Fitting a two-helix minibinder to a Brassica zinc-binding domain protein

A tryptophan on one of the target's helices marked the binding site, with both helices of the starting binder resting against it. The target was a reverse transcriptase zinc-binding domain-containing protein from Brassica, or possibly one domain of it. All structures and binding effects described here were predicted by computation, and none was measured.

Target sequence: MVKWNQGIDGGCAFCKQQLETRDHLFFRCTYSSSLWTRLMCQLMGTHYTEEWSNLILFMSQSPLSRTQMFLARYVFQTTLYMIWRERNARKHGEKPRPQETLFRVIDRQIKNRTSTIKTQDKNLENAFQAWIVSVGT

Starting minibinder of 63 residues: MTEEEKLDKEIEEKLKAVMELWEEVDEKFEKADDDDDDDDDEIIDELQKEILEALDKALSILE

Modelled complex:
Amino acid sequence: MVKWNQGIDGGCAFCKQQLETRDHLFFRCTYSSSLWTRLMCQLMGTHYTEEWSNLILFMSQSPLSRTQMFLARYVFQTTLYMIWRERNARKHGEKPRPQETLFRVIDRQIKNRTSTIKTQDKNLENAFQAWIVSVGT
Amino acid sequence: MTEEEKLDKEIEEKLKAVMELWEEVDEKFEKADDDDDDDDDEIIDELQKEILEALDKALSILE
Repeated sequence: MVKWNQGIDGGCAFCKQQLETRDHLFFRCTYSSSLWTRLMCQLMGTHYTEEWSNLILFMSQSPLSRTQMFLARYVFQTTLYMIWRERNARKHGEKPRPQETLFRVIDRQIKNRTSTIKTQDKNLENAFQAWIVSVGT
Repeated sequence: MTEEEKLDKEIEEKLKAVMELWEEVDEKFEKADDDDDDDDDEIIDELQKEILEALDKALSILE
């Protein structure tokens, strides 16, 4: 049985079976895809996508409500940063953190951010509540 | 530091900078709330789109 070789040149730090490309890392890789689904499936609804170009189009077209688009964009950029940081840490020999750890860190970051929004600001009101509903916490 | 390590750090700093721009969006949102809601919505949407463009540019280095 031939197994996909670990440590191929340019291999993804998470799955180690595909080349590291933008489209793979965000969000076709099993690691990033499972994280992305947990964060965004309910919020994006029928717009959910793991394809980078479709995702950029979604973020630009703003097809959801103002509060939902605020959340989507903030979660998106937070997730990109956290995945890239974890990728760099793994390349430098640090202990890999499982997807569950990144989810918890991102969820905490979103809750911290949305809890500081003033409740009388009708442009972003209920962002914290919308997040709680979308991830079921 | 190798050229690859420098690129990895550069991308990380660009992504962090995009996140820090989010605080600026939030601050401008609060100040823009002095005016009509329709005007505030457009300002926030445009700034958010600018952040998305900066993010896409930062990640294009992976190409």

That tryptophan, W84, touched binder residues I11, E12, L15 and L62. The binder's first helix continued past target Y81, Q77 and Y74 to R113, and after an acidic loop the second ran back past target R73, F76, L80 and W52. Each candidate was made from, and compared with, the best design so far, called the parent sequence. Swapped residues always belonged to the binder, and their contacts to the target.

The first candidate carried Q48D, replacing a second-helix glutamine that lay against target R73 and hydrogen-bonded to it. It ranked lower than the parent sequence. The aspartate formed a salt bridge with R73, but binder D56 lost its hydrogen bond to target W52, and binder L59 lost contact with target L80. The new charge pair apparently did not repay the disturbance further along the helix.

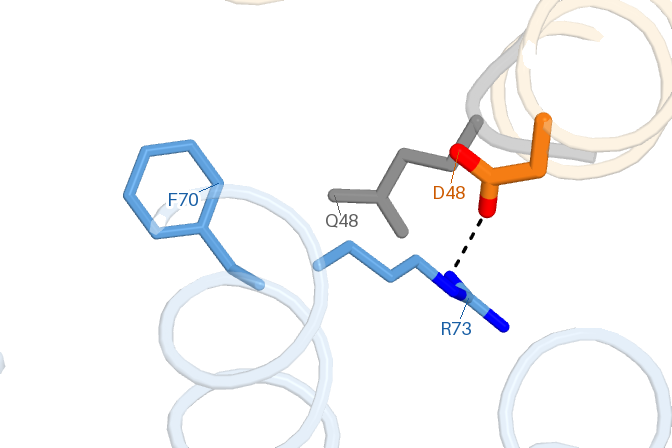
Q48D beside target F70 and R73, with the old side chain in gray, the new one in orange and target residues in blue. Throughout, dashed lines are the polar contacts of just the one model drawn; the discussion ignores those that don't recur across predictions.

Next, E30Y was combined with E63Q. E30, late in the first helix, only grazed target K118 and D121, while the terminal E63 sat near the similarly charged D23. This candidate ranked higher and became the parent sequence. Y30 packed against target R66, T67, F70, N123 and L124, hydrogen-bonding to the backbone of N123 and L124, and Q63 rested on R22. Added aromatic packing and relief of charge repulsion were both plausible causes, but could not be separated.

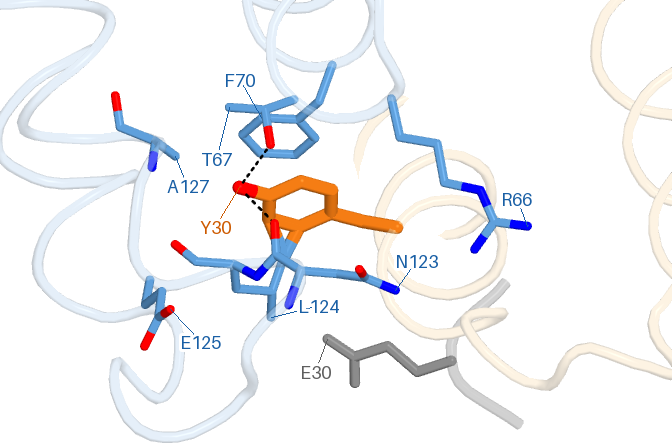
E30Y among target R66, T67, F70, N123 and L124, with the old binder laid onto the new pose.

L59Y altered a leucine late in the second helix that touched target R22, F26 and W52. The result ranked far higher, and the swap was carried forward. Y59 kept F26 and W52, gave up R22, and reached L80 and W84. The binder also shifted, so that its W22 hydrogen-bonded to target Y74 and touched T78, while its D8 lost backbone hydrogen bonds with target W84 and N88. The tyrosine ring probably filled this largely aromatic pocket better than leucine and helped reseat both helices.

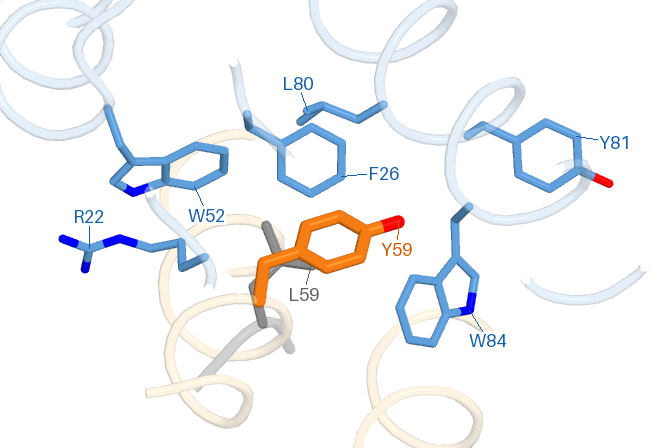
L59Y with target R22, F26, W52, L80, Y81 and W84.

D41Y and D56W replaced two second-helix aspartates. D41 made a backbone hydrogen bond with target R66 and both touched and hydrogen-bonded to N123, despite the nearby acidic D121. D56 hydrogen-bonded to target W52 and touched I56. The pair ranked far lower, and the binder could not be placed with confidence. Either bulky ring may have disrupted a site suited to a small hydrogen-bond acceptor.

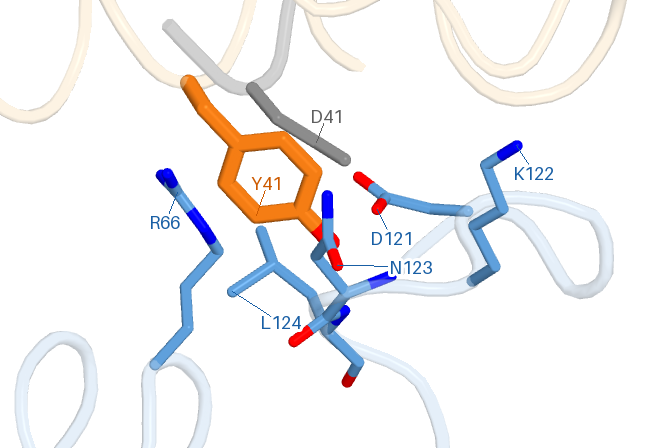
D41Y laid onto the parent pose, near target R66, D121 and N123.

In the first helix, E12D was paired with W22F. E12 hydrogen-bonded to target W84 and N88, and W22 lay across Y74, Q77, T78 and Y81, with a hydrogen bond to Y74. A lower ranking followed. D12 preserved its hydrogen bonds, whereas F22 retained only packing with Y74 and Q77. The smaller ring, lacking tryptophan's NH donor, seemed the likelier cause, although it was not tested alone.

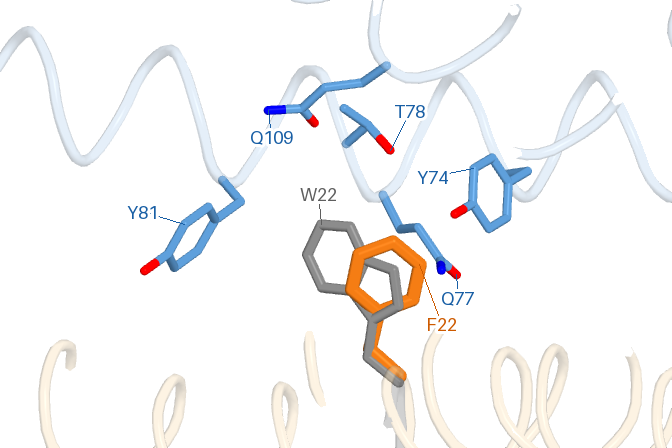
W22F with target Y74, Q77, T78, Y81 and Q109.

L52K and Y59R introduced positive charges into the second helix. L52 had nestled among target I56, M59, S60 and F76, and Y59 among F26, W52, L80 and W84. This candidate ranked far below the parent sequence and yielded no reliable pose. Both patches were mainly nonpolar, so the cost of stripping water from a charged group there probably went unrepaid.

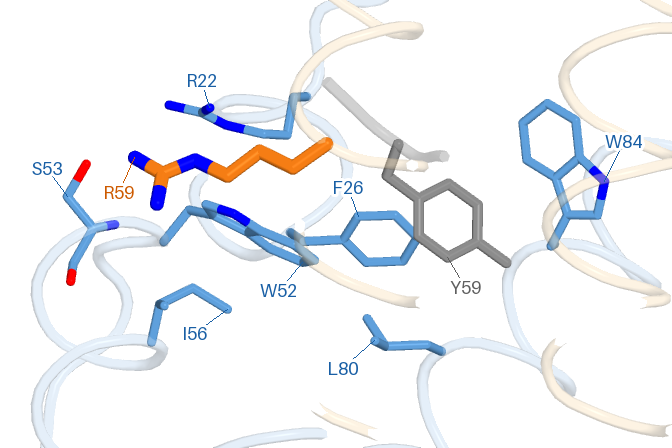
Y59R superimposed on the parent pose, with target R22, F26, W52, L80 and W84.

Another candidate joined K28P, at a first-helix position without a lasting target contact, to D41E, which lengthened the aspartate beside target R66 and N123. It ranked far lower. The binder adopted a different pose in which neither new residue held on to the target. Proline may have distorted the helix, or glutamate may have been too long for the original hydrogen bonds.

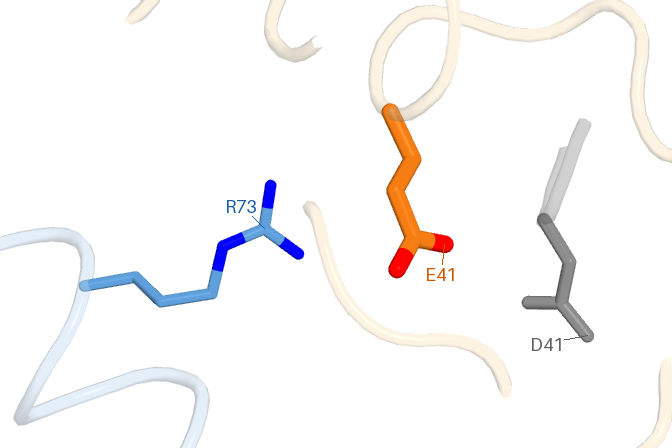
D41E and target R73, with the old binder laid onto the new pose.

F29H changed a first-helix phenylalanine lodged against target F70, R113 and I117. On its own, this swap ranked far lower and left the binder's placement uncertain. Histidine is smaller and more polar, and presumably substituted poorly for a hydrophobic ring between F70 and I117.

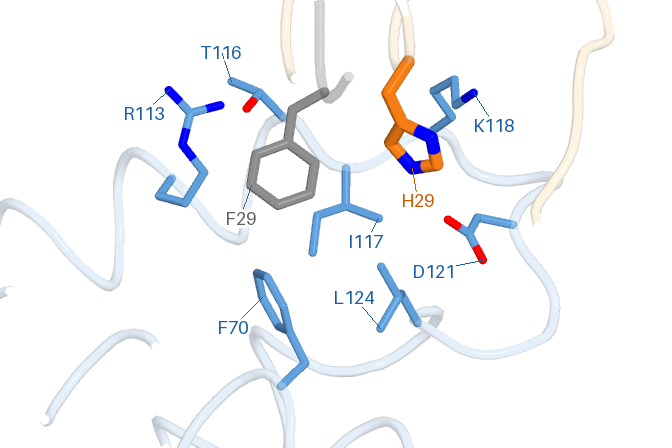
F29H laid onto the parent pose, near target F70, R113, I117 and L124.

E23Y placed a ring at a first-helix position that had no persistent contact with the target. The candidate ranked far lower, and no dependable pose emerged. The contacts did not explain this result.

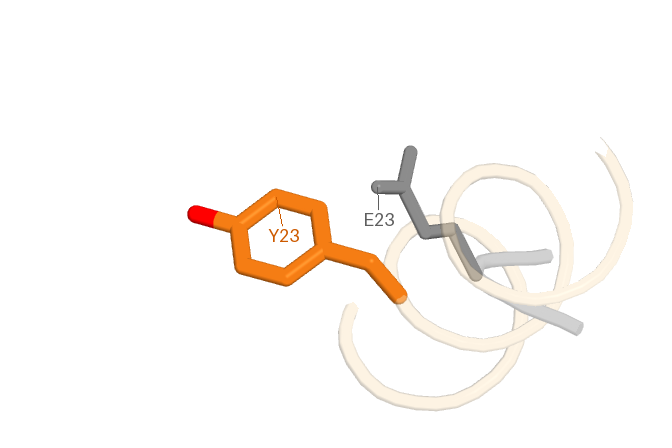
E23Y laid onto the parent pose, with no target residue close enough to draw.

W22I exchanged the tryptophan spanning target Y74, Q77, T78 and Y81 for a branched aliphatic residue. The isoleucine version ranked lower. I22 touched only Q77, and binder F29, I44 and Q48 also lost interactions around target R113 and F70. As with phenylalanine, a smaller side chain seemed unable to cover this stretch of helix or supply the hydrogen bond to Y74.

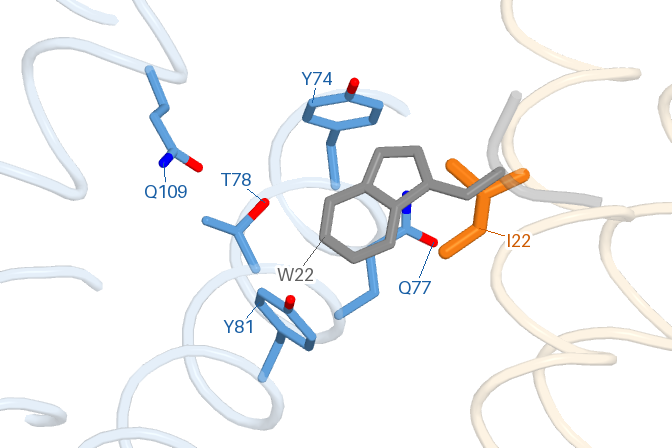
W22I with target Y74, Q77, T78, Y81 and Q109.

Q48K replaced a glutamine that by now packed against target F70 and R73 and hydrogen-bonded to the F70 backbone. It ranked far lower. K48 brought a positive charge close to R73, the binder shifted, and its W22 lost the hydrogen bond to target Y74 and contact with T78. Repulsion probably contributed, but since aspartate had also ranked lower in the starting design, the position appeared to prefer a neutral amide to either charge.

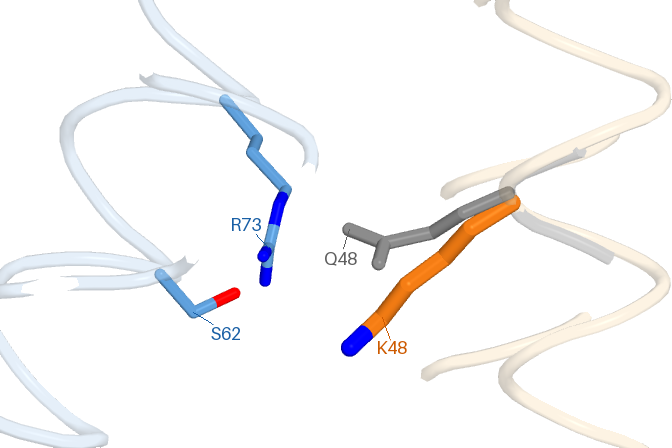
Q48K near target S62 and R73, with the old binder laid onto the new pose.

E27F altered a first-helix glutamate with no regular partner on the target. The ranking was far lower than that of the parent sequence. In a different pose, F27 packed against target F70, R113 and I117, the patch previously occupied by binder F29. The extra phenylalanine may have competed for that patch and drawn the helix out of register.

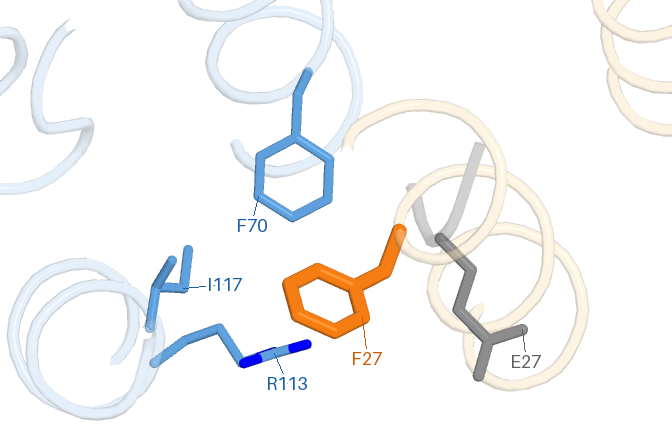
E27F with target F70, R113 and I117, with the old binder laid onto the new pose.

Y59W and Q63R came together, the former enlarging the ring among target F26, W52, L80 and W84, the latter replacing a glutamine that only brushed R22. Together they ranked far lower. W59 gained R22 but lost L80, R63 scarcely met R22, and the binder shifted, breaking the hydrogen bond from its W22 to target Y74. Tryptophan may have been too large for the pocket, although a positive charge near R22 could also have mattered.

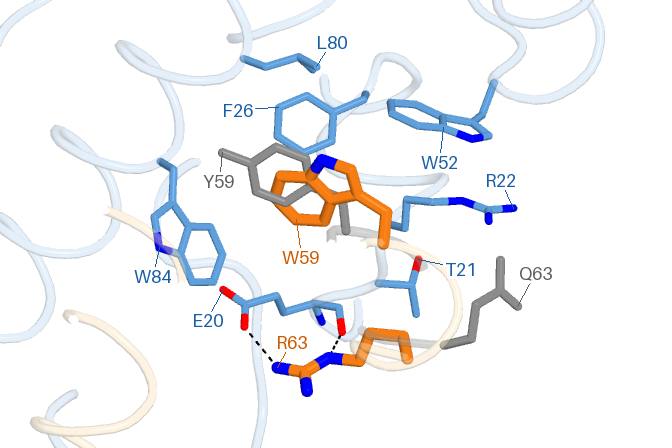
Y59W and Q63R with target R22, F26, W52, L80 and W84.

D26P was combined with D40V. In the first helix, D26 hydrogen-bonded to target Y74 and formed a salt bridge with R113, whereas D40, in the second, had no stable contact. This combination ranked lower. The binder took up another pose, with P26 against target F70, R113, I117 and L124, and V40 still unengaged. That packing perhaps failed to offset the lost polar bonds and the strain of a proline within a helix.

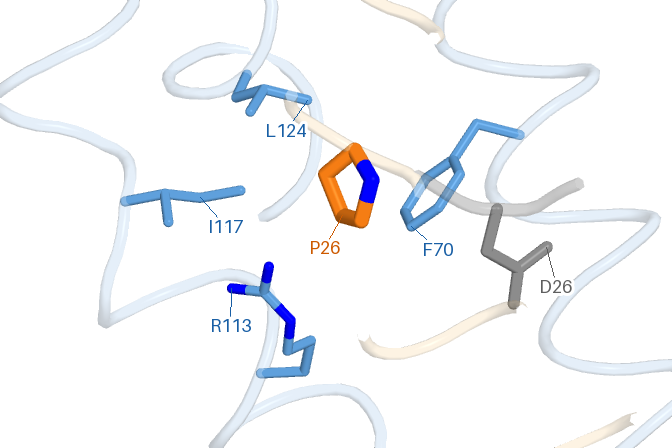
D26P among target F70, R113, I117 and L124, with the old binder laid onto the new pose.

Q48Y and L55Q altered the second helix where Q48 met target F70 and R73, and L55 met Q77 and L80. The candidate ranked far lower, with no convincing placement on the target. Tyrosine might have crowded the glutamine's site, and an amide at position 55 might have been too polar for L80, but neither swap was isolated.

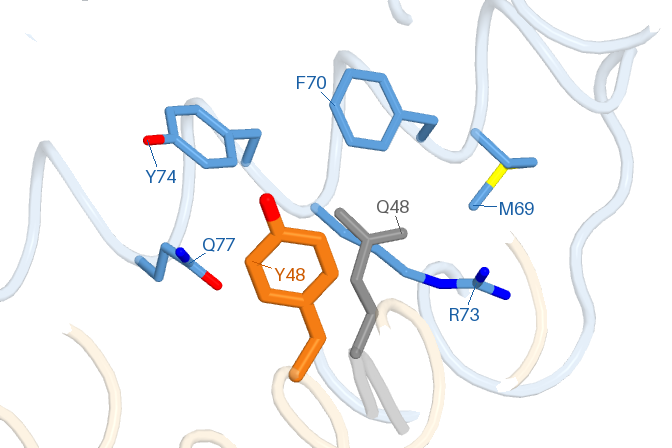
Q48Y superimposed on the parent pose, with target M69, F70, R73, Y74 and Q77.

D41M removed the carboxylate beside target R66 and N123, while I51L reshaped a second-helix residue resting on Q77. These swaps ranked far lower. The binder lay differently, with M41 disengaged and L51 only skimming Q77 and L80. Loss of the polar contacts at position 41 was a plausible cause, though the altered branching at position 51 could have contributed.

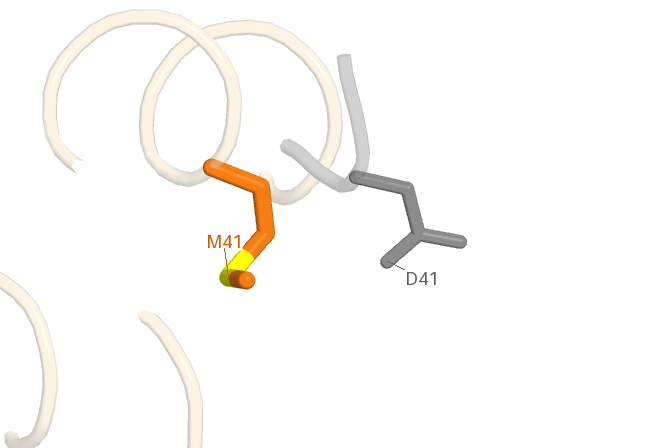
D41M with the old binder laid onto the new pose and no target residue near enough to draw.

In the connecting loop, D33E lengthened an aspartate that formed a salt bridge with target K118. The ranking was essentially unchanged, and the parent sequence was retained. E33 lost the bridge and only grazed K122, suggesting that this loop charge pair contributed little.

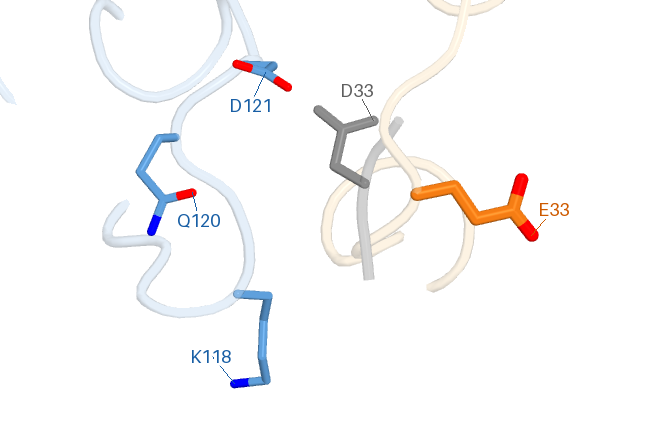
D33E near target K118, Q120 and D121.

D41K reversed the charge of the residue that bonded with target R66 and N123 near the acidic D121. Lysine ranked far lower. It made no lasting contact, even with D121, and the binder shifted, separating its W22 from target Y74. In keeping with the other candidates altered here, aspartate's short hydrogen-bonding geometry appeared to outweigh any repulsion from D121.

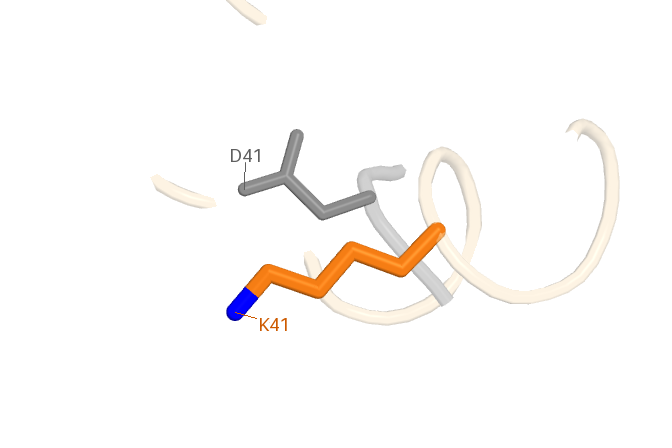
D41K with the old binder laid onto the new pose and no target residue within drawing distance.

W22Y and Y59L changed the tryptophan lying across target Y74, Q77, T78 and Y81 and restored the original leucine in the pocket of F26, W52, L80 and W84. This candidate ranked far lower. In a shifted pose, Y22 touched R73, Y74 and Q77 without the hydrogen bond, and L59 reached only R22 and W84. Given the earlier single swaps at these positions, both changes probably contributed.

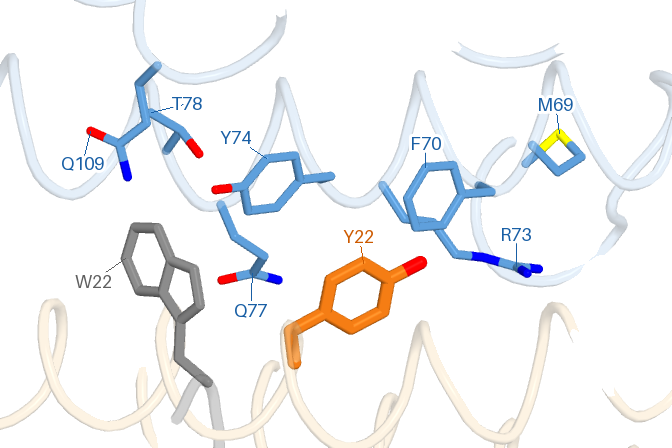
W22Y with target F70, R73, Y74, Q77 and T78.

The best design overall was the third candidate, which carried E30Y, L59Y and E63Q. It ranked far higher than the starting design, and its interface was predicted with confidence.

Final sequence: MTEEEKLDKEIEEKLKAVMELWEEVDEKFYKADDDDDDDDDEIIDELQKEILEALDKAYSILQ

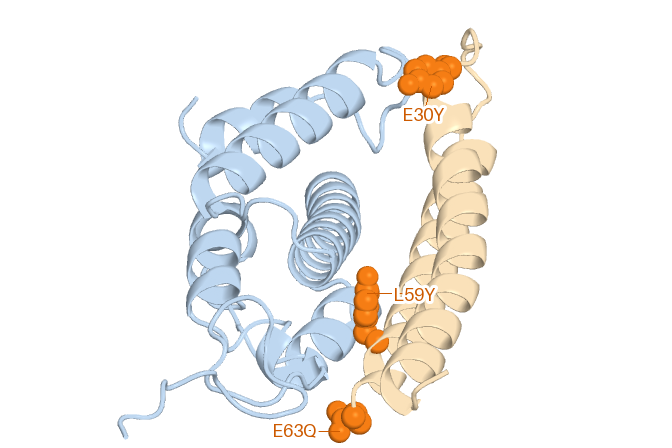
The whole final complex, with the target in pale blue, the binder in pale orange and the side chains introduced by E30Y, L59Y and E63Q as orange spheres.

The predictions favored, most clearly, tyrosine at binder position 59, in the target pocket formed by F26, W52, L80 and W84. They also favored tryptophan at 22, spanning target Y74 to Y81, and phenylalanine at 29, against target F70, R113 and I117. The preferred polar residues were a short aspartate at 41, beside target R66 and N123, and a neutral glutamine at 48, bonded to the target's F70 backbone. Evidence for keeping binder L52, L55, D26 and D56 came only from paired swaps. The same was true of Y30 and Q63, neither of which was a prominent contact in the final pose.

For predicted binding, the changes to avoid were smaller side chains at 22, 29 and 59, either charge at 48, replacement of the aspartate at 41 and, less certainly, helical prolines or charges facing the nonpolar patches. Aromatic rings at the seemingly free positions 23 and 27 were also disfavored. In the models, this target preferred rings matched in size to its hydrophobic sites, held in register by well-placed hydrogen bonds.